Target, methylated-DNA--protein-cysteine methyltransferase: MPAYFYESILGEICIAENNGEITNVYFPNEKLSLDMEIAEAPILKEANNQLQSYLKGQLKEFSLPLNPKGTEFMKKVWIALCEIPYGETASYKDIAEKIGSPKAARAVGLANNRNPIPIIIPCHRVIGKNGSLIGYGGGLELKKTLLSIEER

Starting minibinder, 92 residues: MSHPTPEEARAEIVRNIERRNDTAMLKFVESVARISGFPSEGFDALENLSLPVLNALAELSRIPEPTFREARKALRVVEADVRARRAARGRR

Modelled complex:
Amino acid sequence: MPAYFYESILGEICIAENNGEITNVYFPNEKLSLDMEIAEAPILKEANNQLQSYLKGQLKEFSLPLNPKGTEFMKKVWIALCEIPYGETASYKDIAEKIGSPKAARAVGLANNRNPIPIIIPCHRVIGKNGSLIGYGGGLELKKTLLSIEER
Amino acid sequence: MSHPTPEEARAEIVRNIERRNDTAMLKFVESVARISGFPSEGFDALENLSLPVLNALAELSRIPEPTFREARKALRVVEADVRARRAARGRR
């Protein structure tokens, strides 16, 4: 699957796509587990352009075709995450209720942590009920940074 | 300290890929060959690569589950090699 490396204020990240749809964003410490072809497909260049604009506080909504791999439940969670507005947050319970599974907050948390397209699918916008920051696949410092960008 | 020959570096890369059946590393090697201007499949992708590139791939191949940071380090060597070869042609 085509993937390409991009420099950012978050370090060097890798963005992957399949058939013109974004599938993954990887951070430098993640293990290289994909069958990766190093090629800058046009959608990767566009995804990076939008990502850089987001990191500068200039883009509030991503406009990219996405195809994250996961279970049907995980995909429901990730869709619901994309509906959290820029600069707002939600709890795992809020997301569980939104997808029609009100008792599944723990499973929502697991799906949130397994988000294959962080930043673009805004898993950083899910926080604890009392405002506490809870697990995030890219690390707690990254989550704080992304939330800070959105408060500007 | 002496550097391995190109043949020694290729042999190490082949050995490490075969030992682990490392299809991800083989695909990475094929991508490097394409970027370098010598697209080829399988281990033939190692045949025209420069010694600095072969050394970077050998180092990466020693890591059973490499990170994206480690892959990027090897790609920087590849990109520098491509730039150096283009600069050499431009001076002719």

The site combines the target's strand residues Phe5, Glu12 and Tyr26 with a loop running from Phe27 to Ile38. The starting binder meets it with helix 2, helix 5 and the loop leading into helix 5. All structures and effects here come from comparing computed models, and none is measured. Each trial makes one or more replacements in the template, meaning the best binder so far.

## Trial 1: position 71

How would you describe the predicted impact of Ala71Gln on binding?

Strongly negative, most likely. The binder's Ala71, in helix 5, only grazes the target's Phe5 and Leu32. With glutamine there, the complex cannot be modelled reliably, perhaps because a longer, polar side chain has no room beside these hydrophobic residues. The starting design remains the template.

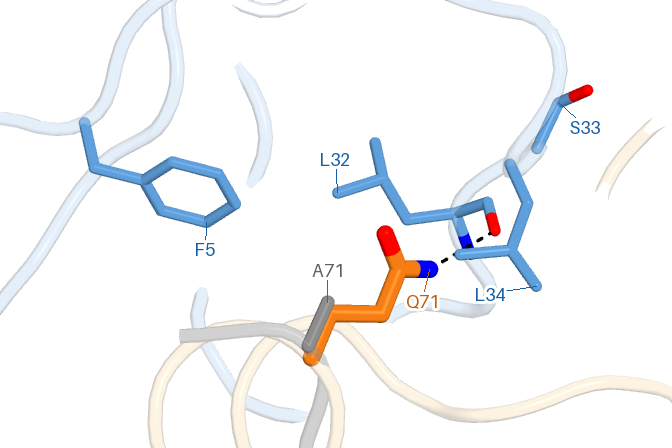
Ala71Gln beside the target's Phe5 and Leu32, with the old side chain gray, the new one orange and target residues blue. Here and below, any dashes link polar atoms that lie close in one sampled model; some don't hold up in repeat predictions, and the text doesn't count them.

## Trial 2: position 68

True or false: Phe68Gln strengthens predicted binding to the target?

True, modelled binding improves, and Gln68 enters the template. In helix 5, the binder's Phe68 lies against a broad target patch including Phe5, Tyr26, Pro28 and Leu32. Glutamine keeps much of that packing and adds hydrogen bonds to the target backbone at Glu12 and Tyr26. A slimmer side chain may fit more easily in a pocket lined partly by polar backbone groups.

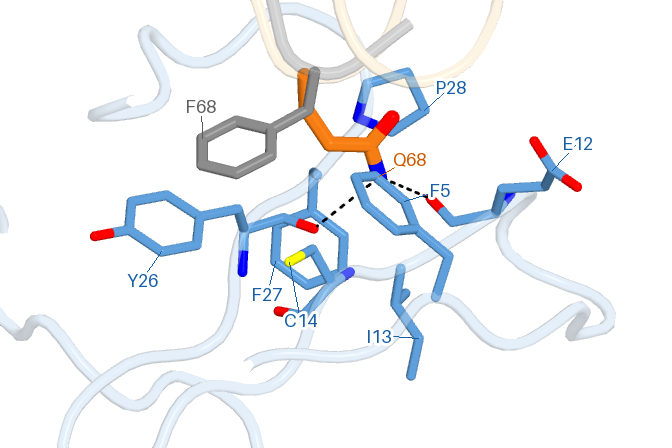
Phe68Gln among the target's Phe5, Glu12, Tyr26 and Pro28.

## Trial 3: position 27

Can the Lys27Met variant be expected to out-bind the template?

No, it is predicted to fall far short, so Lys27 stays. This helix 2 lysine forms a salt bridge with the target's Asp35. Methionine still touches Asp35 but has no charge to pair with it, which probably explains the loss. The binder's Arg34 also loses its hydrogen bond to the target backbone at Ile38.

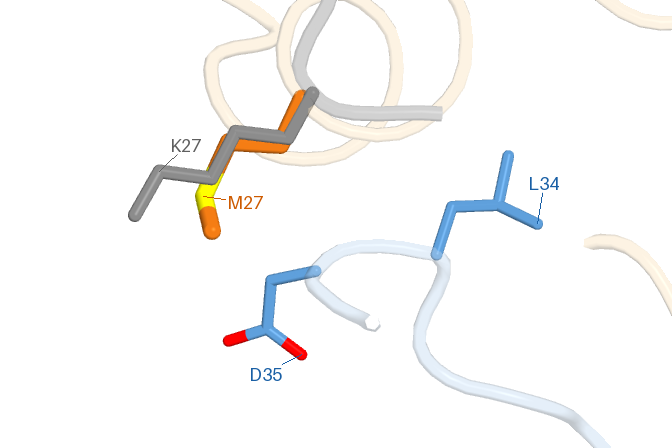
Lys27Met next to the target's Leu34 and Asp35.

## Trial 4: positions 65 and 75

With Glu65Lys/Leu75Lys, does the modelled binder become less sticky toward the target?

Yes, far less sticky by prediction, and neither replacement is kept. The binder's loop residue Glu65 contacts the target's Lys31, while Leu75 in helix 5 rests on the target's Phe5 and Ile38. The variant has no dependable placement. One new lysine could repel Lys31 and the other could bury a charge in a hydrophobic patch, but their effects cannot be separated.

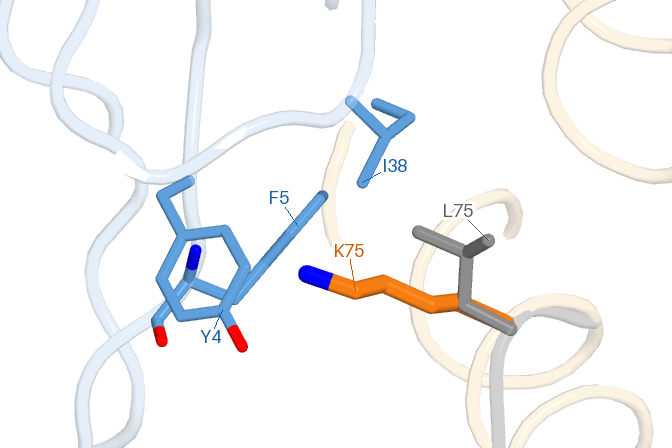
Leu75Lys, overlaid on the template's pose, near the target's Tyr4, Phe5 and Ile38.

## Trial 5: positions 24 and 28

What impact is Ala24Asp/Phe28Trp expected to have on binding?

A large negative one, most likely, so the template stands. Both positions lie in helix 2. Like alanine, Asp24 touches the target's Leu34 and Asp35, but it brings a negative charge close to the latter. Trp28 keeps phenylalanine's contacts with the target's Leu34 and Ile38 and also reaches Phe5 and Met36. Charge repulsion is a plausible cause, though the larger ring may contribute.

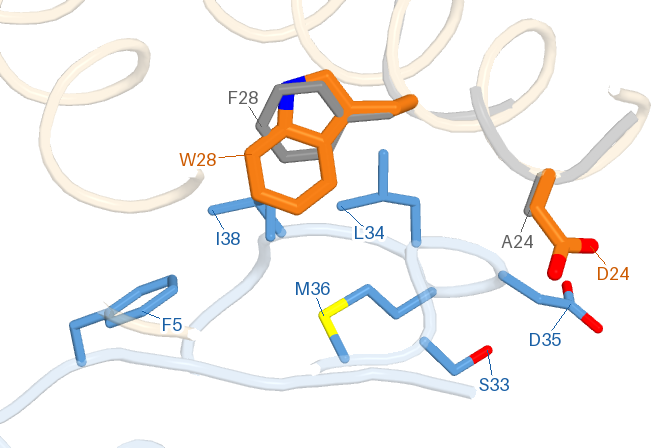
Ala24Asp/Phe28Trp with the target's Phe5, Leu34, Asp35, Met36 and Ile38.

## Trial 6: position 66

True or false: Pro66Met strengthens binding in the model?

False; predicted binding gets much weaker, and Pro66 stays. Either residue in this binder loop makes a backbone hydrogen bond with the target's Leu32, but only proline nestles against the target's Leu34. In helix 2, Met25 and Phe28 also lose Leu34, and Ala24 loses the target's Asp35. Proline's rigid ring may help hold this whole cluster together.

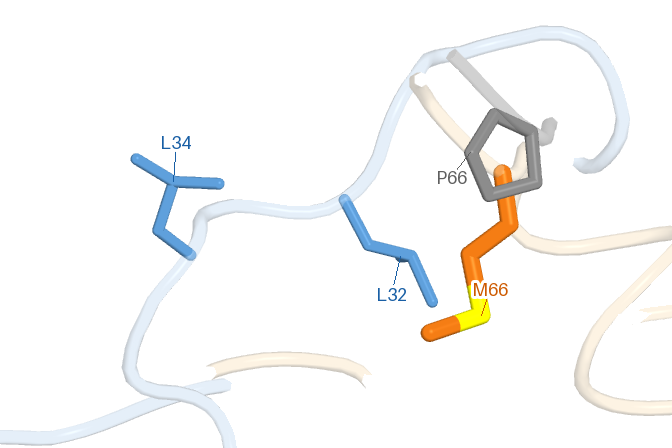
Pro66Met beside the target's Leu32 and Leu34.

## Trial 7: positions 68 and 76

Can the Gln68Lys/Arg76Lys variant out-bind the template in the prediction?

No, its computed binding falls far short, and it is set aside. In the template's helix 5, Gln68 hydrogen-bonds to the target backbone and Arg76 forms a salt bridge with the target's Glu12. No trustworthy arrangement emerges for the variant. Lys76 preserves the charge, so burying a new charge at 68 is a natural suspect, but neither replacement is tested alone.

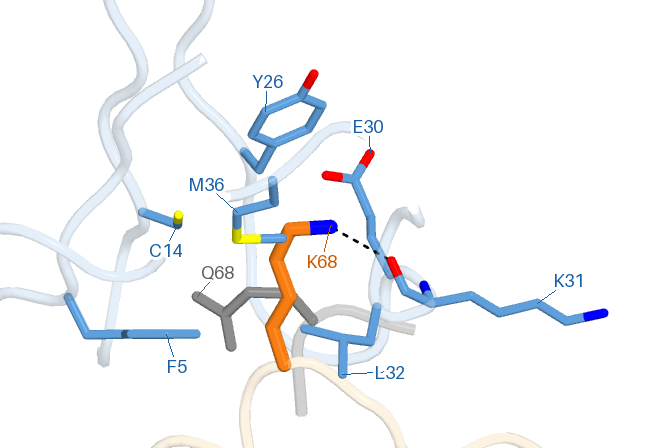
Gln68Lys among the target's Phe5, Cys14, Tyr26 and Leu32.

## Trial 8: position 31

With Ser31Gln, is the binder expected to become less sticky?

No, it is predicted to become stickier, and Gln31 joins the template. Serine at this helix 2 position hydrogen-bonds to the target backbone at Met36 and Ile38. Glutamine keeps both bonds and also lies against the target's Glu37. Its longer reach may explain the gain, which comes even though the binder's Arg34 loses its bond to Ile38.

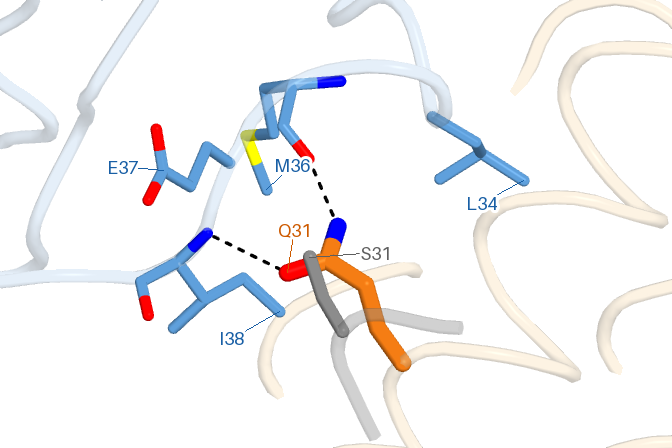
Ser31Gln alongside the target's Met36, Glu37 and Ile38.

## Trial 9: position 55

How would you describe the computed impact of Asn55Gln on binding?

Negligible, most likely, and the template keeps Asn55. Neither amide makes lasting contact with the target from this spot in helix 4. The binder's Arg34 regains its hydrogen bond to the target's Ile38 with no evident benefit, suggesting that this bond matters little.

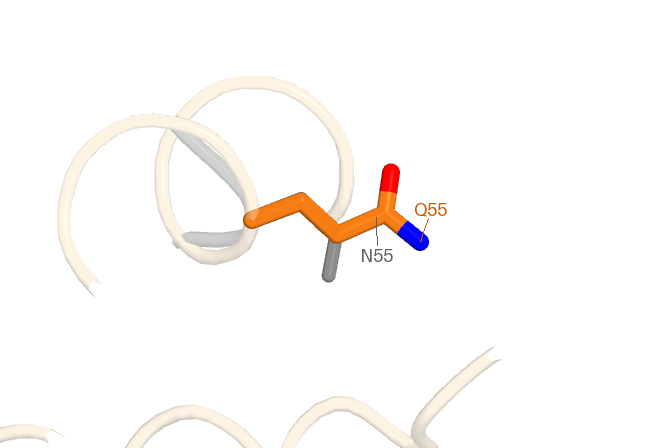
Asn55Gln, with no target residue near enough to draw.

## Trial 10: position 68

True or false: Gln68Trp strengthens predicted binding?

False; modelled binding weakens sharply, so Gln68 stays. Tryptophan still touches the target's Phe5, Cys14, Tyr26 and Leu32 and adds Met36. However, it gives up the target's Phe27 and Pro28, along with glutamine's hydrogen bonds to the Glu12 and Tyr26 backbone. As with the original phenylalanine, a bulky ring seems a poorer match for this pocket.

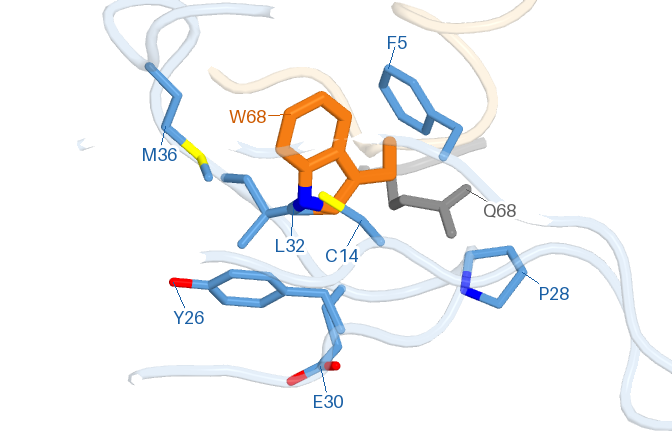
Gln68Trp among the target's Phe5, Cys14, Tyr26, Leu32 and Met36.

## Trial 11: position 67

Can the Thr67Leu variant be expected to out-bind the template?

No, the prediction puts it far behind, and Thr67 is retained. This binder loop residue sits against the target's Asn29 and Glu30. With leucine, the binder's placement becomes uncertain, so no new contacts are available to explain the loss. A small polar side chain may simply suit these polar neighbours better.

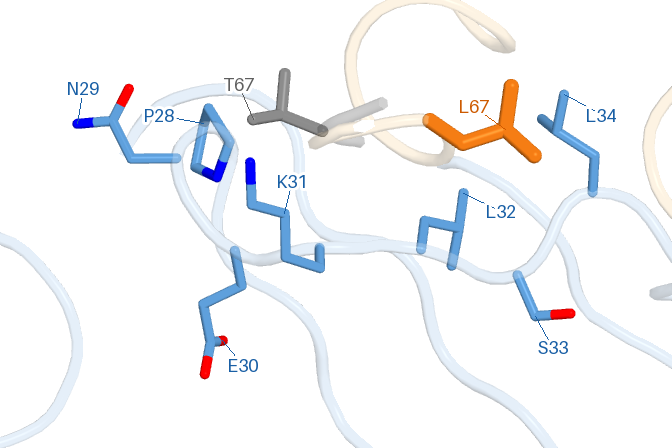
Thr67Leu, overlaid on the template's pose, near the target's Asn29, Glu30 and Lys31.

## Trial 12: positions 68 and 84

With Gln68Ala/Ala84Glu, does the modelled binder become less sticky?

No, it is predicted to be stickier, and both helix 5 replacements enter the template. Ala68 sheds glutamine's side-chain hydrogen bonds and much of its packing, keeping the target's Pro28 and Leu32 and the backbone bond to Glu30. Position 84 has no steady target contact before or after.

Elsewhere, the binder's Glu65 trades a hydrogen bond for a salt bridge with the target's Lys31. The binder's Arg34 gains a bond to the target's Ile38, while Gln31 loses one to the target's Met36. A small residue at 68 may let the interface settle differently, but Glu84 could also contribute.

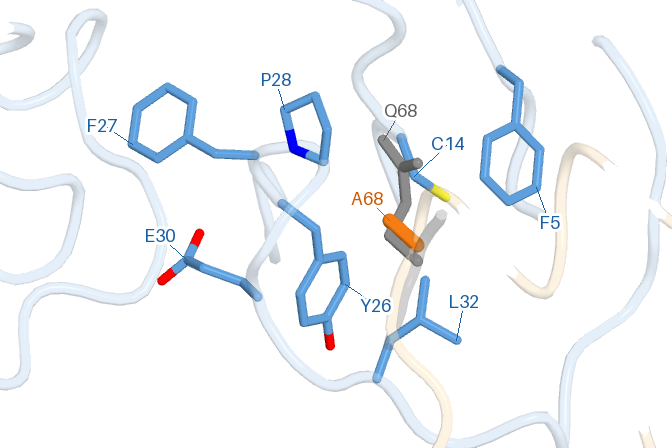
Gln68Ala with the target's Tyr26, Pro28, Glu30 and Leu32.

## Trial 13: positions 60 and 66

What is the predicted impact of Leu60Ile/Pro66Trp on binding?

Very negative, most likely, and the template is unchanged. The binder's Leu60, in helix 4, and Pro66 both touch the target's Leu34, and neither replacement does. Trp66 merely brushes the target's Lys31 and loses the backbone bond to Leu32. Helix 2 loses contacts too, although the binder's Thr67 and Arg76 gain bonds to the target's Pro28 and Glu7, respectively. The resemblance to Pro66Met suggests that removing proline is at least partly responsible.

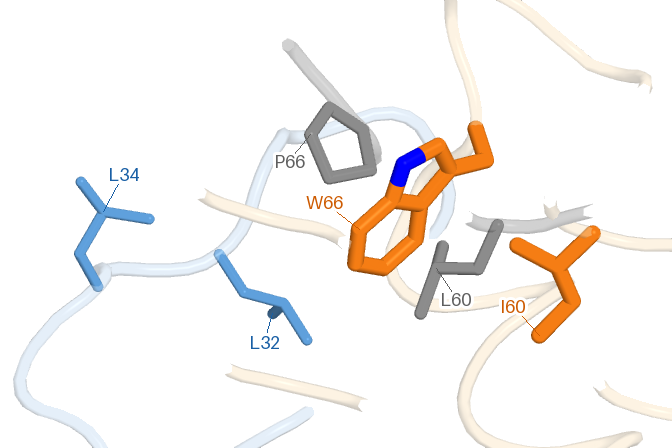
Leu60Ile/Pro66Trp near the target's Leu32 and Leu34.

## Trial 14: positions 28 and 68

True or false: Phe28Leu/Ala68Tyr strengthens computed binding?

False; binding is predicted to get far weaker, and both replacements are dropped. Tyr68 touches much more of the pocket than alanine and hydrogen-bonds to the target's Glu12 and Ile13. In helix 2, Leu28 keeps the target's Leu34 but loses Ile38, Gln31 stops packing against Ile38, and Ala24 loses the target's Asp35. Either the smaller leucine or the bulky tyrosine could loosen helix 2, and extra contacts at one position need not improve the whole.

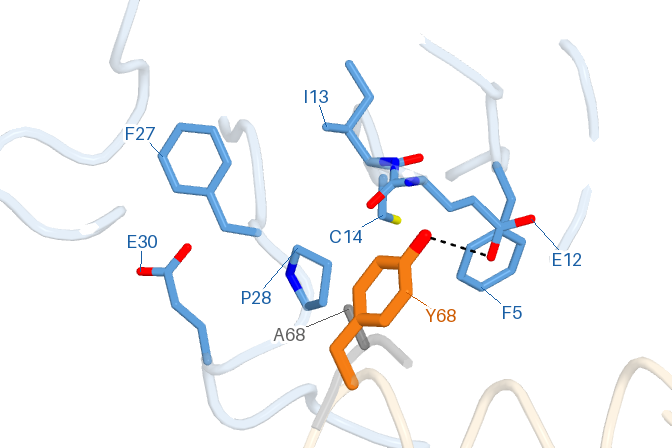
Ala68Tyr among the target's Phe5, Glu12, Ile13 and Pro28.

## Trial 15: positions 28 and 31

Can the Phe28Trp/Gln31Ser variant out-bind the template in the model?

No, its predicted binding falls far short, so Phe28 and Gln31 stay. Trp28 keeps the target's Ile38 but exchanges Leu34 for Phe5. Ser31 loses contact with the target's Glu37, which now forms a salt bridge with the binder's Arg34. Serine reverses an earlier gain, and tryptophan may add to the cost, though Trp28 is never tried alone.

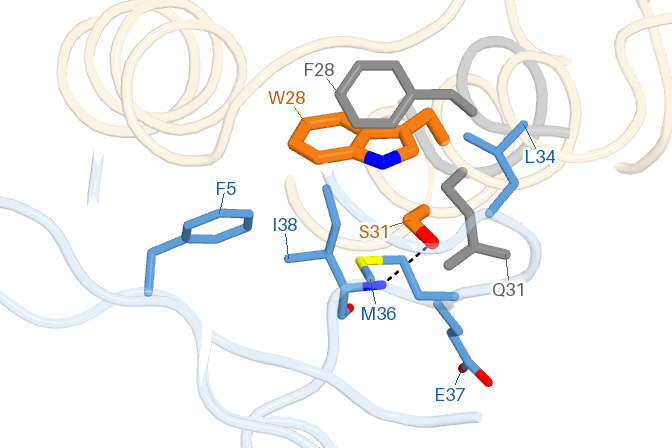
Phe28Trp/Gln31Ser with the target's Phe5, Leu34, Glu37 and Ile38.

## The resulting design

The best design comes from trial 12. It carries Ser31Gln/Phe68Ala/Ala84Glu relative to the start, is predicted to bind far better, and has a confidently modelled interface.

Final sequence: MSHPTPEEARAEIVRNIERRNDTAMLKFVEQVARISGFPSEGFDALENLSLPVLNALAELSRIPEPTAREARKALRVVEADVRERRAARGRR

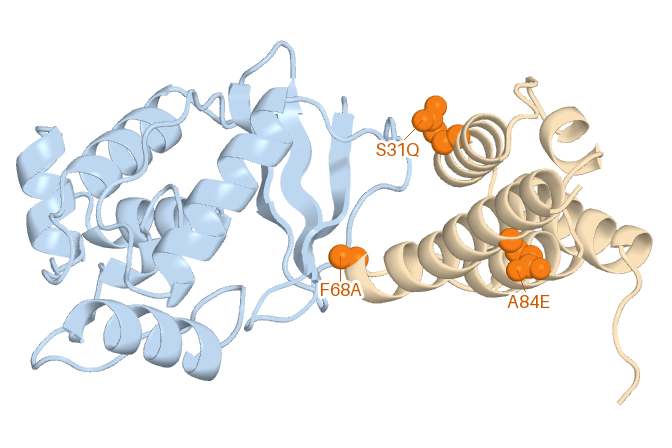
The final complex, with the target pale blue, the binder pale orange and side chains that differ from the start as orange spheres.

## What does this target want from a binder?

The predictions favor hydrophobic cover for the target's Leu34, Ile38 and Phe5, supplied by the binder's Ala24, Met25, Phe28, Ile35, Leu60, Pro66 and Leu75. Around it they favor complementary charges: the binder's Lys27 for the target's Asp35, Glu65 for Lys31, and Arg72 and Arg76 for Glu12. At binder position 31, they prefer glutamine to serine.

The binder's backbone at 66, 68 and 69 hydrogen-bonds to the target loop. Here the models favor proline at 66, threonine at 67, and glutamine or alanine at 68, with alanine tested only alongside Glu84.

The predictions argue against aromatic rings at 68, glutamine at 71, and giving up Lys27 or Pro66. Paired replacements suggest, less firmly, avoiding an acid at 24, lysine at 65, 68 or 75, and a larger or smaller side chain in place of Phe28.